# Reading the interface of a minibinder against gluconokinase

Target, gluconokinase from Burkholderiales: MIVVVMGVSGSGKSTVGQRLADRLGCGFSDADSFHSPANIEKMRRGEALNDNDRAPWLAAIREAIVARRLAGRHHVFACSALRSRYRDVLGEHDGDVVFVYLKGAPEVIGERLASRSGHFFDPALLQSQFDTLEEPRDALIIDIRESPDAIVETLLHKLAACPGGAPLMSAGAARVQ

Starting binder, 66 residues: SEEEGAREALFAVFREFHEEALRRYEDPGEIRRALKEAARKVFAQFEDFDDDYLERMIDEYWREAQ

Co-folded model of the target and the binder:
């Protein structure tokens, strides 16, 4: 089972994703680690990525997903995945990738970012992400007002109910012993 | 690996900001703060670059630079 934890900046994707991976006894990857050096340099120059820049990035993440699936391995990815066409490339409709959407009101996420970033928080940048966001219909939707540990408990329960979820829960339980 | 390429490219950028901060400040706390400021000014504006990942990479860079 491959799990993609998605949401806007400040929704807690990496925290939830890493803790979920730890509980499942599997690996965790941030999707941004798959950016090419060219994409990093473009952003360093102040330039937004276009679709030609994103295509190889999304393809590299998809290849990593497919490789783990074919190896019979579980894995958790953190990826903003704000648009449906990005999720399509990552395999939202393939039945072997489960999307988890960390949903929060702009006010809740804005408060978290402001408390962490101080003077560098820009509400317009957060608003831009919400304007970009095309909310998924086929994801496990999670309210971010719960603690990270409570969210992970909820996810473990929901994932065990998915078609491929039973082996995942058995592996985690065995590791505890 | 491809995952390592992004990290190496980011660290090269952070190193530039770190060297700029070293020219302006002597206190390690001020140097770290200036590095974070510069990195966030550049990368926090992009929807294709997650804030949580940026924070982790800055912290990893700083730990290795010590």
């Amino acid at each position: 089972m491959i799990v993609v934890v998605m949401g806007v900046s400040g929704s807690g994707k990496s925290t939830v994703g890493q803790r979920l991976a730890d509980r499942l006894g599997c690996g965790f990857s941030d999707a941004d680690s798959f950016h090419s050096p060219a994409n990093i340099e473009k952003m360093r120059r102040g330039e937004a990525l276009n679709d030609n820049d994103r295509a190889p990035w999304l393809a590299a993440i998809r290849e990593a997903i497919v490789a783990r699936r074919l190896a019979g391995r579980h894995h958790v990815f953190a990826c903003s995945a704000l648009r449906s066409r990005y999720r399509d490339v990552l395999g939202e409709h393939d039945g072997d990738v489960v999307f988890v959407y960390l949903k929060g009101a702009p006010e809740v996420i804005g408060e978290r970012l402001a408390s962490r970033s101080g003077h560098f928080f820009d509400p317009a940048l957060l608003q831009s992400q919400f304007d970009t966001l095309e909310e998924p219909r086929d994801a496990l939707i999670i309210d971010i007002r719960e603690s990270p540990d409570a969210i992970v408990e909820t996810l473990l329960h929901k994932l065990a109910a998915c078609p491929g979820g039973a082996p995942l829960m058995s592996a985690g339980a065995a590791r505890v012993q | 690996s491809e995952e390592e390429g992004a990290r190496e490219a980011l660290f090269a950028v952070f190193r530039e900001f770190h060297e700029e901060a070293l020219r302006r400040y002597e206190d390690p706390g001020e140097i770290r703060r200036a590095l974070k400021e510069a990195a966030r000014k550049v990368f926090a504006q992009f929807e294709d670059f997650d804030d949580d990942y940026l924070e982790r990479m800055i912290d990893e860079y700083w730990r290795e630079a010590q």

The binder has three helices. Helix 1 lies against target S33, F34, P37, I40 and R44, while helix 2 meets target I40, M43 and R44 and reaches over to S117 and F120. The loop that follows, binder residues 45 to 50, runs past target M43, the G46 to L49 stretch, R54 and K13. The start of helix 3 sits by target S9, D30 and R116.

All structures and binding effects here come from computation, and none has been measured. Each design is compared with the reference, meaning the best design up to that point.

## Helix 1 and the end of helix 2

A6→S, in helix 1, is predicted to be beneficial. The alanine simply rests against target S33, whereas the serine hydrogen-bonds to the backbone of target S33 and H35. A hydroxyl adds little bulk, so it can plausibly reach those polar groups without pushing the helix away. S6 is carried forward in the new reference.

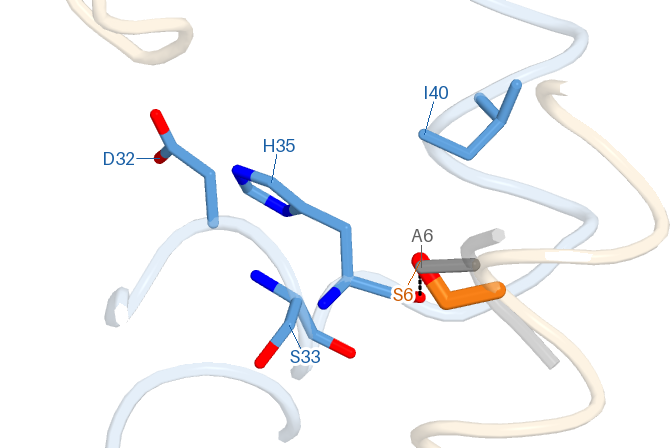
A6→S beside target D32, S33, H35 and I40, with the old side chain in gray, the new one in orange and target residues in blue. The close-ups each come from a single predicted structure, whose polar contacts are dashed; the text follows the consensus of the predictions, so the two can differ.

E3→M/Q45→I gives a large predicted loss. In the reference, binder E3 in helix 1 hydrogen-bonds to target S33 and leans on F34, and binder Q45 in the loop touches target L125. Both replacements are nonpolar, and methionine cannot stand in for a carboxylate as a hydrogen-bond partner. That may contribute, but the model finds no reliable placement for this design, and the two mutations cannot be judged separately. Neither is kept.

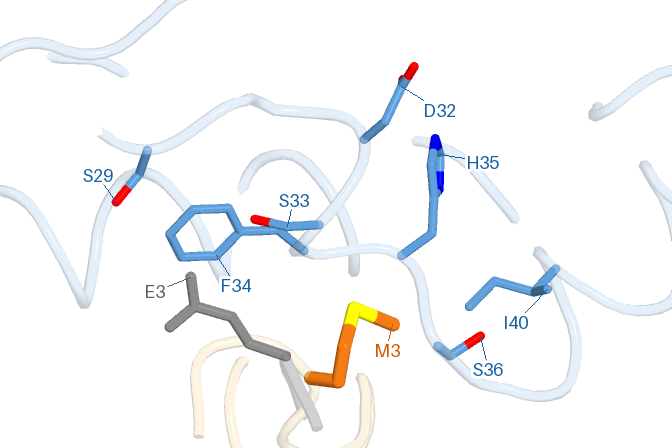
E3→M with target S29, D32, S33, F34, H35, S36 and I40.

With A9→L, the binder is much less likely to bind, by the model. Binder A9 faces target P37 and I40 from helix 1. The leucine design has no dependable bound structure to inspect, but a reasonable inference is that a space suited to a methyl group cannot take a larger, branched side chain. A9 stays.

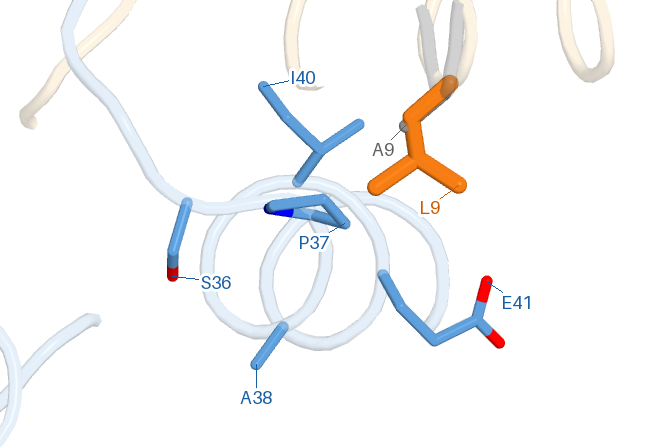
A9→L, overlaid on the reference pose, with target S36, P37, A38, I40 and E41.

E2→P/V42→R comes out as a predicted gain. Binder position 2 only grazes the target before and after, and proline is often comfortable at the start of a helix. In helix 2, V42 lies against target R44. The arginine keeps that contact and adds a hydrogen bond to the R44 backbone, although it brings two positive charges close together.

Elsewhere, binder L10 now meets target I40, binder K41 and A44 meet target F120, and binder E3 loses its hydrogen bond to target S33. The new backbone bond is a tempting explanation, but neither mutation is tested alone. Both enter the reference.

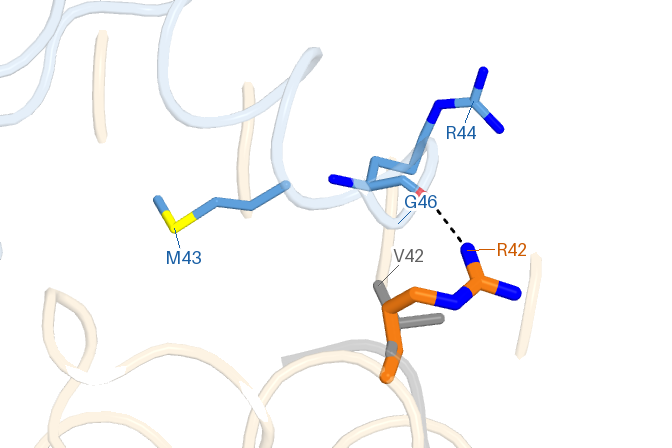
V42→R next to target M43, R44 and G46.

## The loop and its junction with helix 3

F49→M is predicted to be strongly deleterious. Binder F49 sits in the loop, with its ring against target D32, H35 and M43. Methionine is also hydrophobic, but it is slimmer and more flexible, and in this sequence it may support the loop less well. The model cannot settle on a complex, so that remains a guess, and the reference is unchanged.

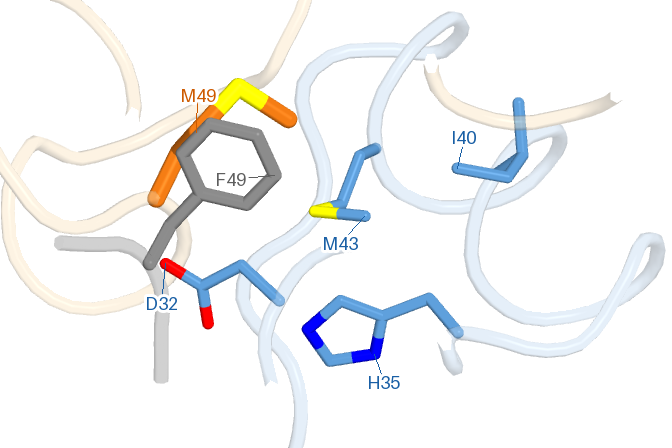
F49→M among target D32, H35, I40 and M43.

For E47→Y/D50→T, the prediction is a large loss. Binder E47 forms a salt bridge with target R54 and a hydrogen bond with T132. Binder D50 pairs with target K13 and makes a backbone hydrogen bond to D32. Neutral replacements cannot form those salt bridges, which may be the problem, although there is no trustworthy pose and no way to divide the blame. Both acids stay.

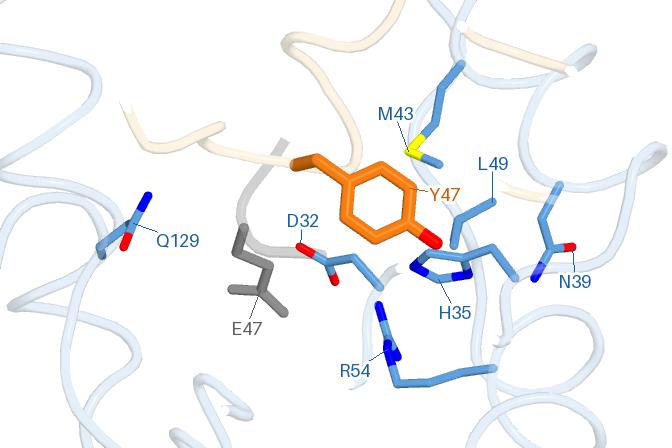
E47→Y, superimposed on the reference pose, with target D32, H35, N39, M43, L49, R54 and Q129.

F49→L/A65→V makes binding far less likely in the model. Binder A65, at the far end of helix 3, has no lasting contact with the target, so suspicion falls on removing the F49 ring from target D32, H35 and M43. However, valine is a poorer helix former than alanine and could also contribute. The bound arrangement is too uncertain to decide the matter, and the pair is dropped.

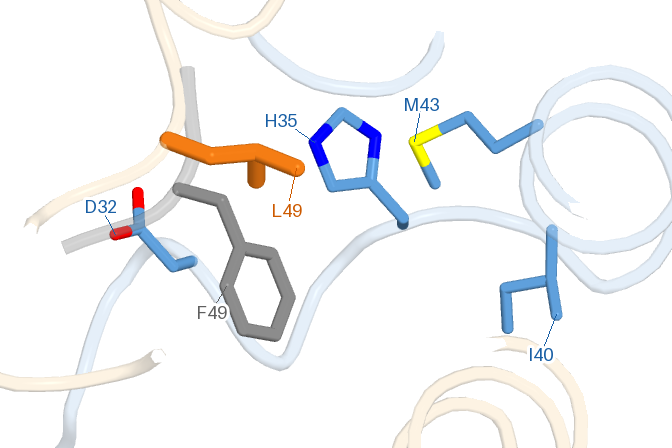
F49→L with target D32, H35, I40 and M43.

F49→M/D51→V is predicted to be beneficial. Binder M49 keeps only target M43 from the ring's former partners. At the start of helix 3, V51 preserves the backbone hydrogen bond to target S9 but gives up the aspartate's salt bridge with target R116 and its contact with L113. Binder F43 gains contact with target R44, while binder A44 leaves target F120 and binder E47 loses its hydrogen bond to target T132.

These changes are mostly lost contacts and do not explain the result. The comparison with F49→M alone says more: that design differs only at position 51 and is a large predicted loss, so V51 makes the difference when M49 is present. Perhaps it changes how the loop leads into the helix. Whether it would also help alongside F49 is untested. Both mutations are carried forward.

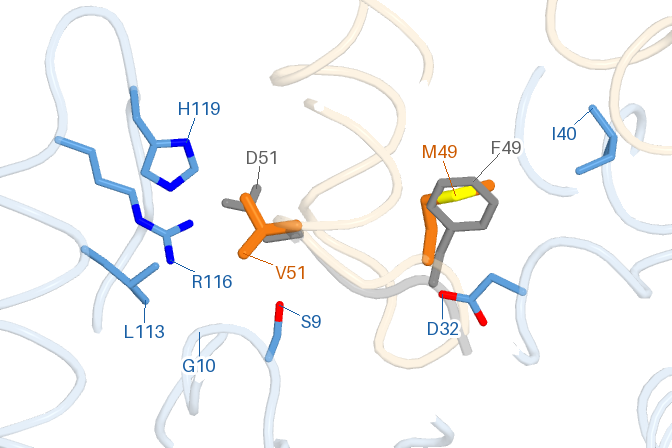
F49→M/D51→V with target S9, G10, D32, I40, L113, R116 and H119.

## Helix positions facing target D30 and P37

R56→S is predicted to be neutral. Binder R56, in helix 3, forms a salt bridge with target D30, and the short serine makes no persistent contact in its place. The ion pair apparently adds little, as often happens when water competes for both charges. The reference keeps R56.

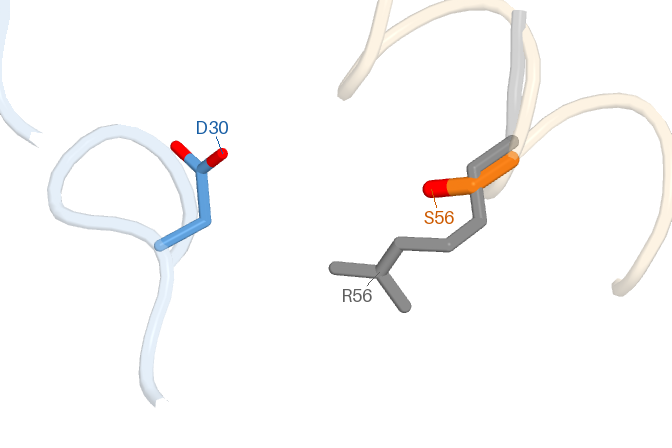
R56→S and target D30.

G5→S leaves the predicted binding about where it is. The glycine in helix 1 hardly reaches target P37, and the serine comes to rest against it. There seems to be room for a small side chain here, but the added contact brings no clear advantage, so G5 stays.

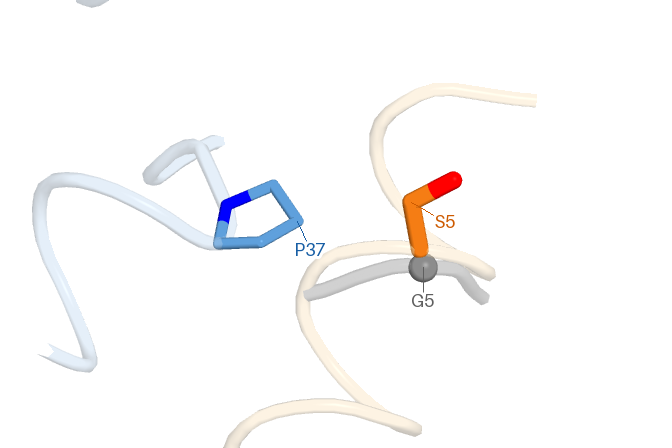
G5→S beside target P37.

## Around target M43 and R44

F46→Y/M49→N is a predicted loss. Binder F46 lies across target M43, G46, E47 and A48. The tyrosine shifts to target M43, E47 and L49 and hydrogen-bonds to the backbone of target E47. Binder N49 exchanges the methionine's contact with target M43 for a hydrogen bond to H35.

Neighbouring contacts also rearrange: binder F43 trades target R44 for I40, and binder E47 leaves target Q129 and pairs with R83. The new polar bonds may not repay the cost of taking polar groups out of water beside target M43, but either mutation could be responsible. Neither is adopted.

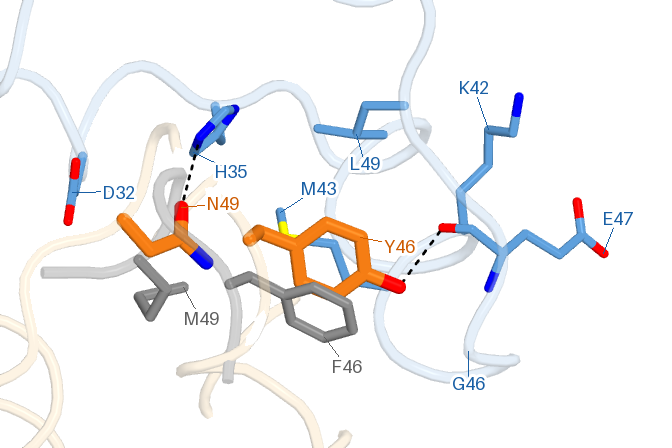
F46→Y/M49→N with target D32, H35, K42, M43, G46, E47 and L49.

R42→W is less likely to bind than the reference, by the model. The tryptophan removes the positive charge beside target R44, lies against both M43 and R44, and moves the hydrogen bond from the backbone of target R44 to that of M43. Locally this looks reasonable, but binder F43 loses target M43 and R44, and binder Q45 loses target L125. The bulky ring probably displaces its neighbours, at a cost that a new contact between binder M49 and target D32 does not cover. R42 stays.

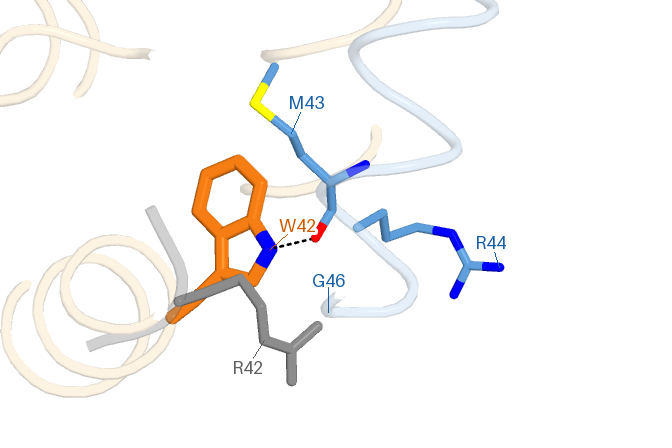
R42→W next to target M43, R44 and G46.

## Charged patches facing helix 3 and the loop

Y53→E/E55→T is predicted to be strongly deleterious. Binder Y53 in helix 3 covers target D30, D32 and S33. Of these, the glutamate retains only D30, where it puts one negative charge beside another. Binder E55 just brushes target R116, and the threonine has no regular partner. Repulsion and lost coverage at position 53 are the likelier cause, though the paired design cannot prove it. The reference stands.

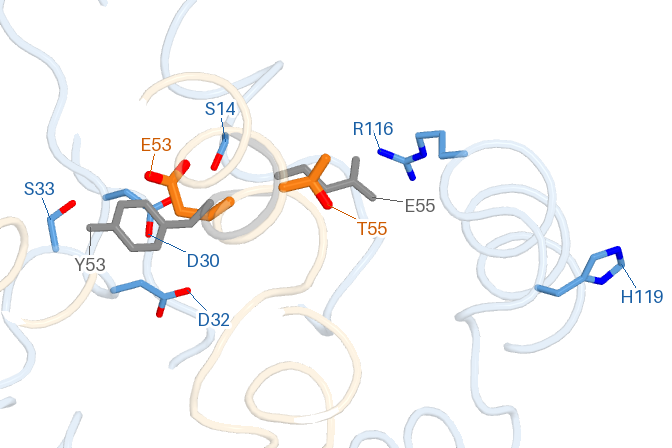
Y53→E/E55→T with target S14, D30, D32, S33, R116 and H119.

E47→R makes essentially no predicted difference. In the current reference, binder E47 rests on target L82 and Q129, without its earlier salt bridge to R54. The arginine touches target Q129 and T132 and hydrogen-bonds to T132, but it also approaches the positive R54. Binder A44 regains target F120, while binder Q45 loses target L125. These effects may roughly cancel, and the glutamate is retained.

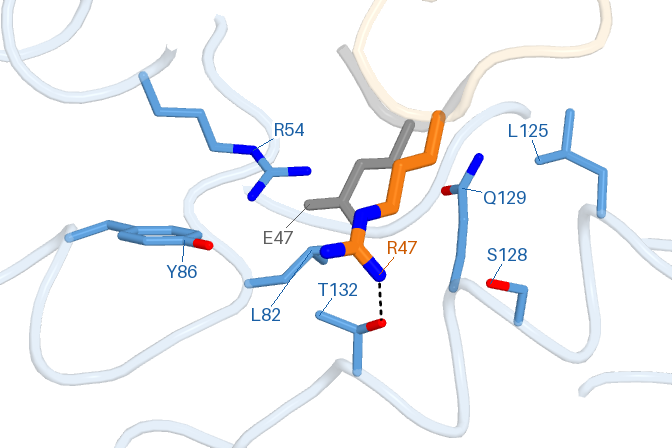
E47→R with target R54, L82, Y86, L125, S128, Q129 and T132.

V51→D/Y53→F produces a large predicted loss. The aspartate lacks the valine's backbone hydrogen bond to target S9 and only skims S9, L113 and R116. The phenylalanine still covers target D30, D32 and S33. This design recreates the M49 and D51 combination that fares poorly with F49→M alone, which points to position 51, although a role for the tyrosine hydroxyl cannot be excluded. Neither mutation is kept.

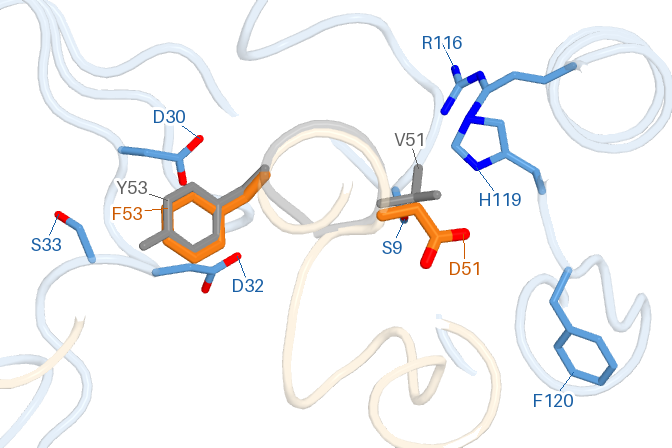
V51→D/Y53→F with target S9, D30, D32, S33, R116, H119 and F120.

## The whole interface

The best design of the series carries E2→P/A6→S/V42→R/F49→M/D51→V. By the model, it is far more likely to bind than the starting sequence, and its interface is predicted with confidence.

Its sequence: SPEEGSREALFAVFREFHEEALRRYEDPGEIRRALKEAARKRFAQFEDMDVDYLERMIDEYWREAQ

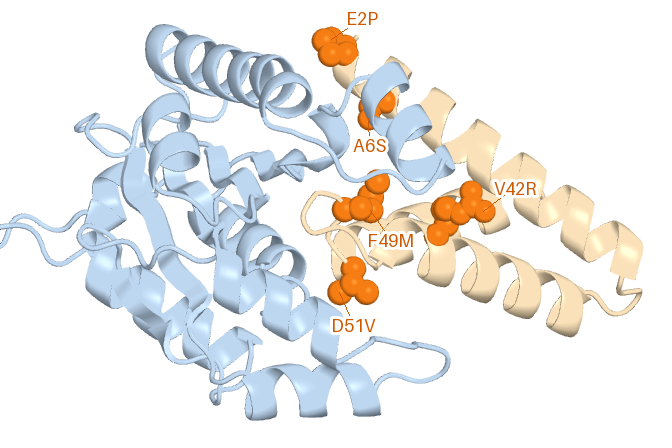
The whole final complex, with the target in pale blue, the binder in pale orange and side chains that differ from the start as orange spheres.

On helix 1, the predictions favor small residues where the target comes close: serine at binder position 6 for the backbone of target S33 and H35, and alanine rather than leucine at 9 against target P37 and I40. Around target M43 and R44, they favor the hydrophobic set of binder F43, F46 and M49, with arginine preferred to tryptophan at 42. Methionine at 49 is favored only together with valine at 51, beside target S9.

The best model also keeps acids at binder positions 16, 48, 50 and 52, opposite target R44, R54, K13 and R116 respectively, and an aromatic ring at 53 over target D30, D32 and S33, though none of these is varied alone. Binder positions 5, 47 and 56 tolerate the single mutations tried. The predictions argue against extra bulk at 9, a large ring at 42 and aspartate at 51 alongside M49. More tentatively, because the evidence comes from paired mutations, they also disfavor making positions 46 and 49 more polar or placing an acid next to target D30.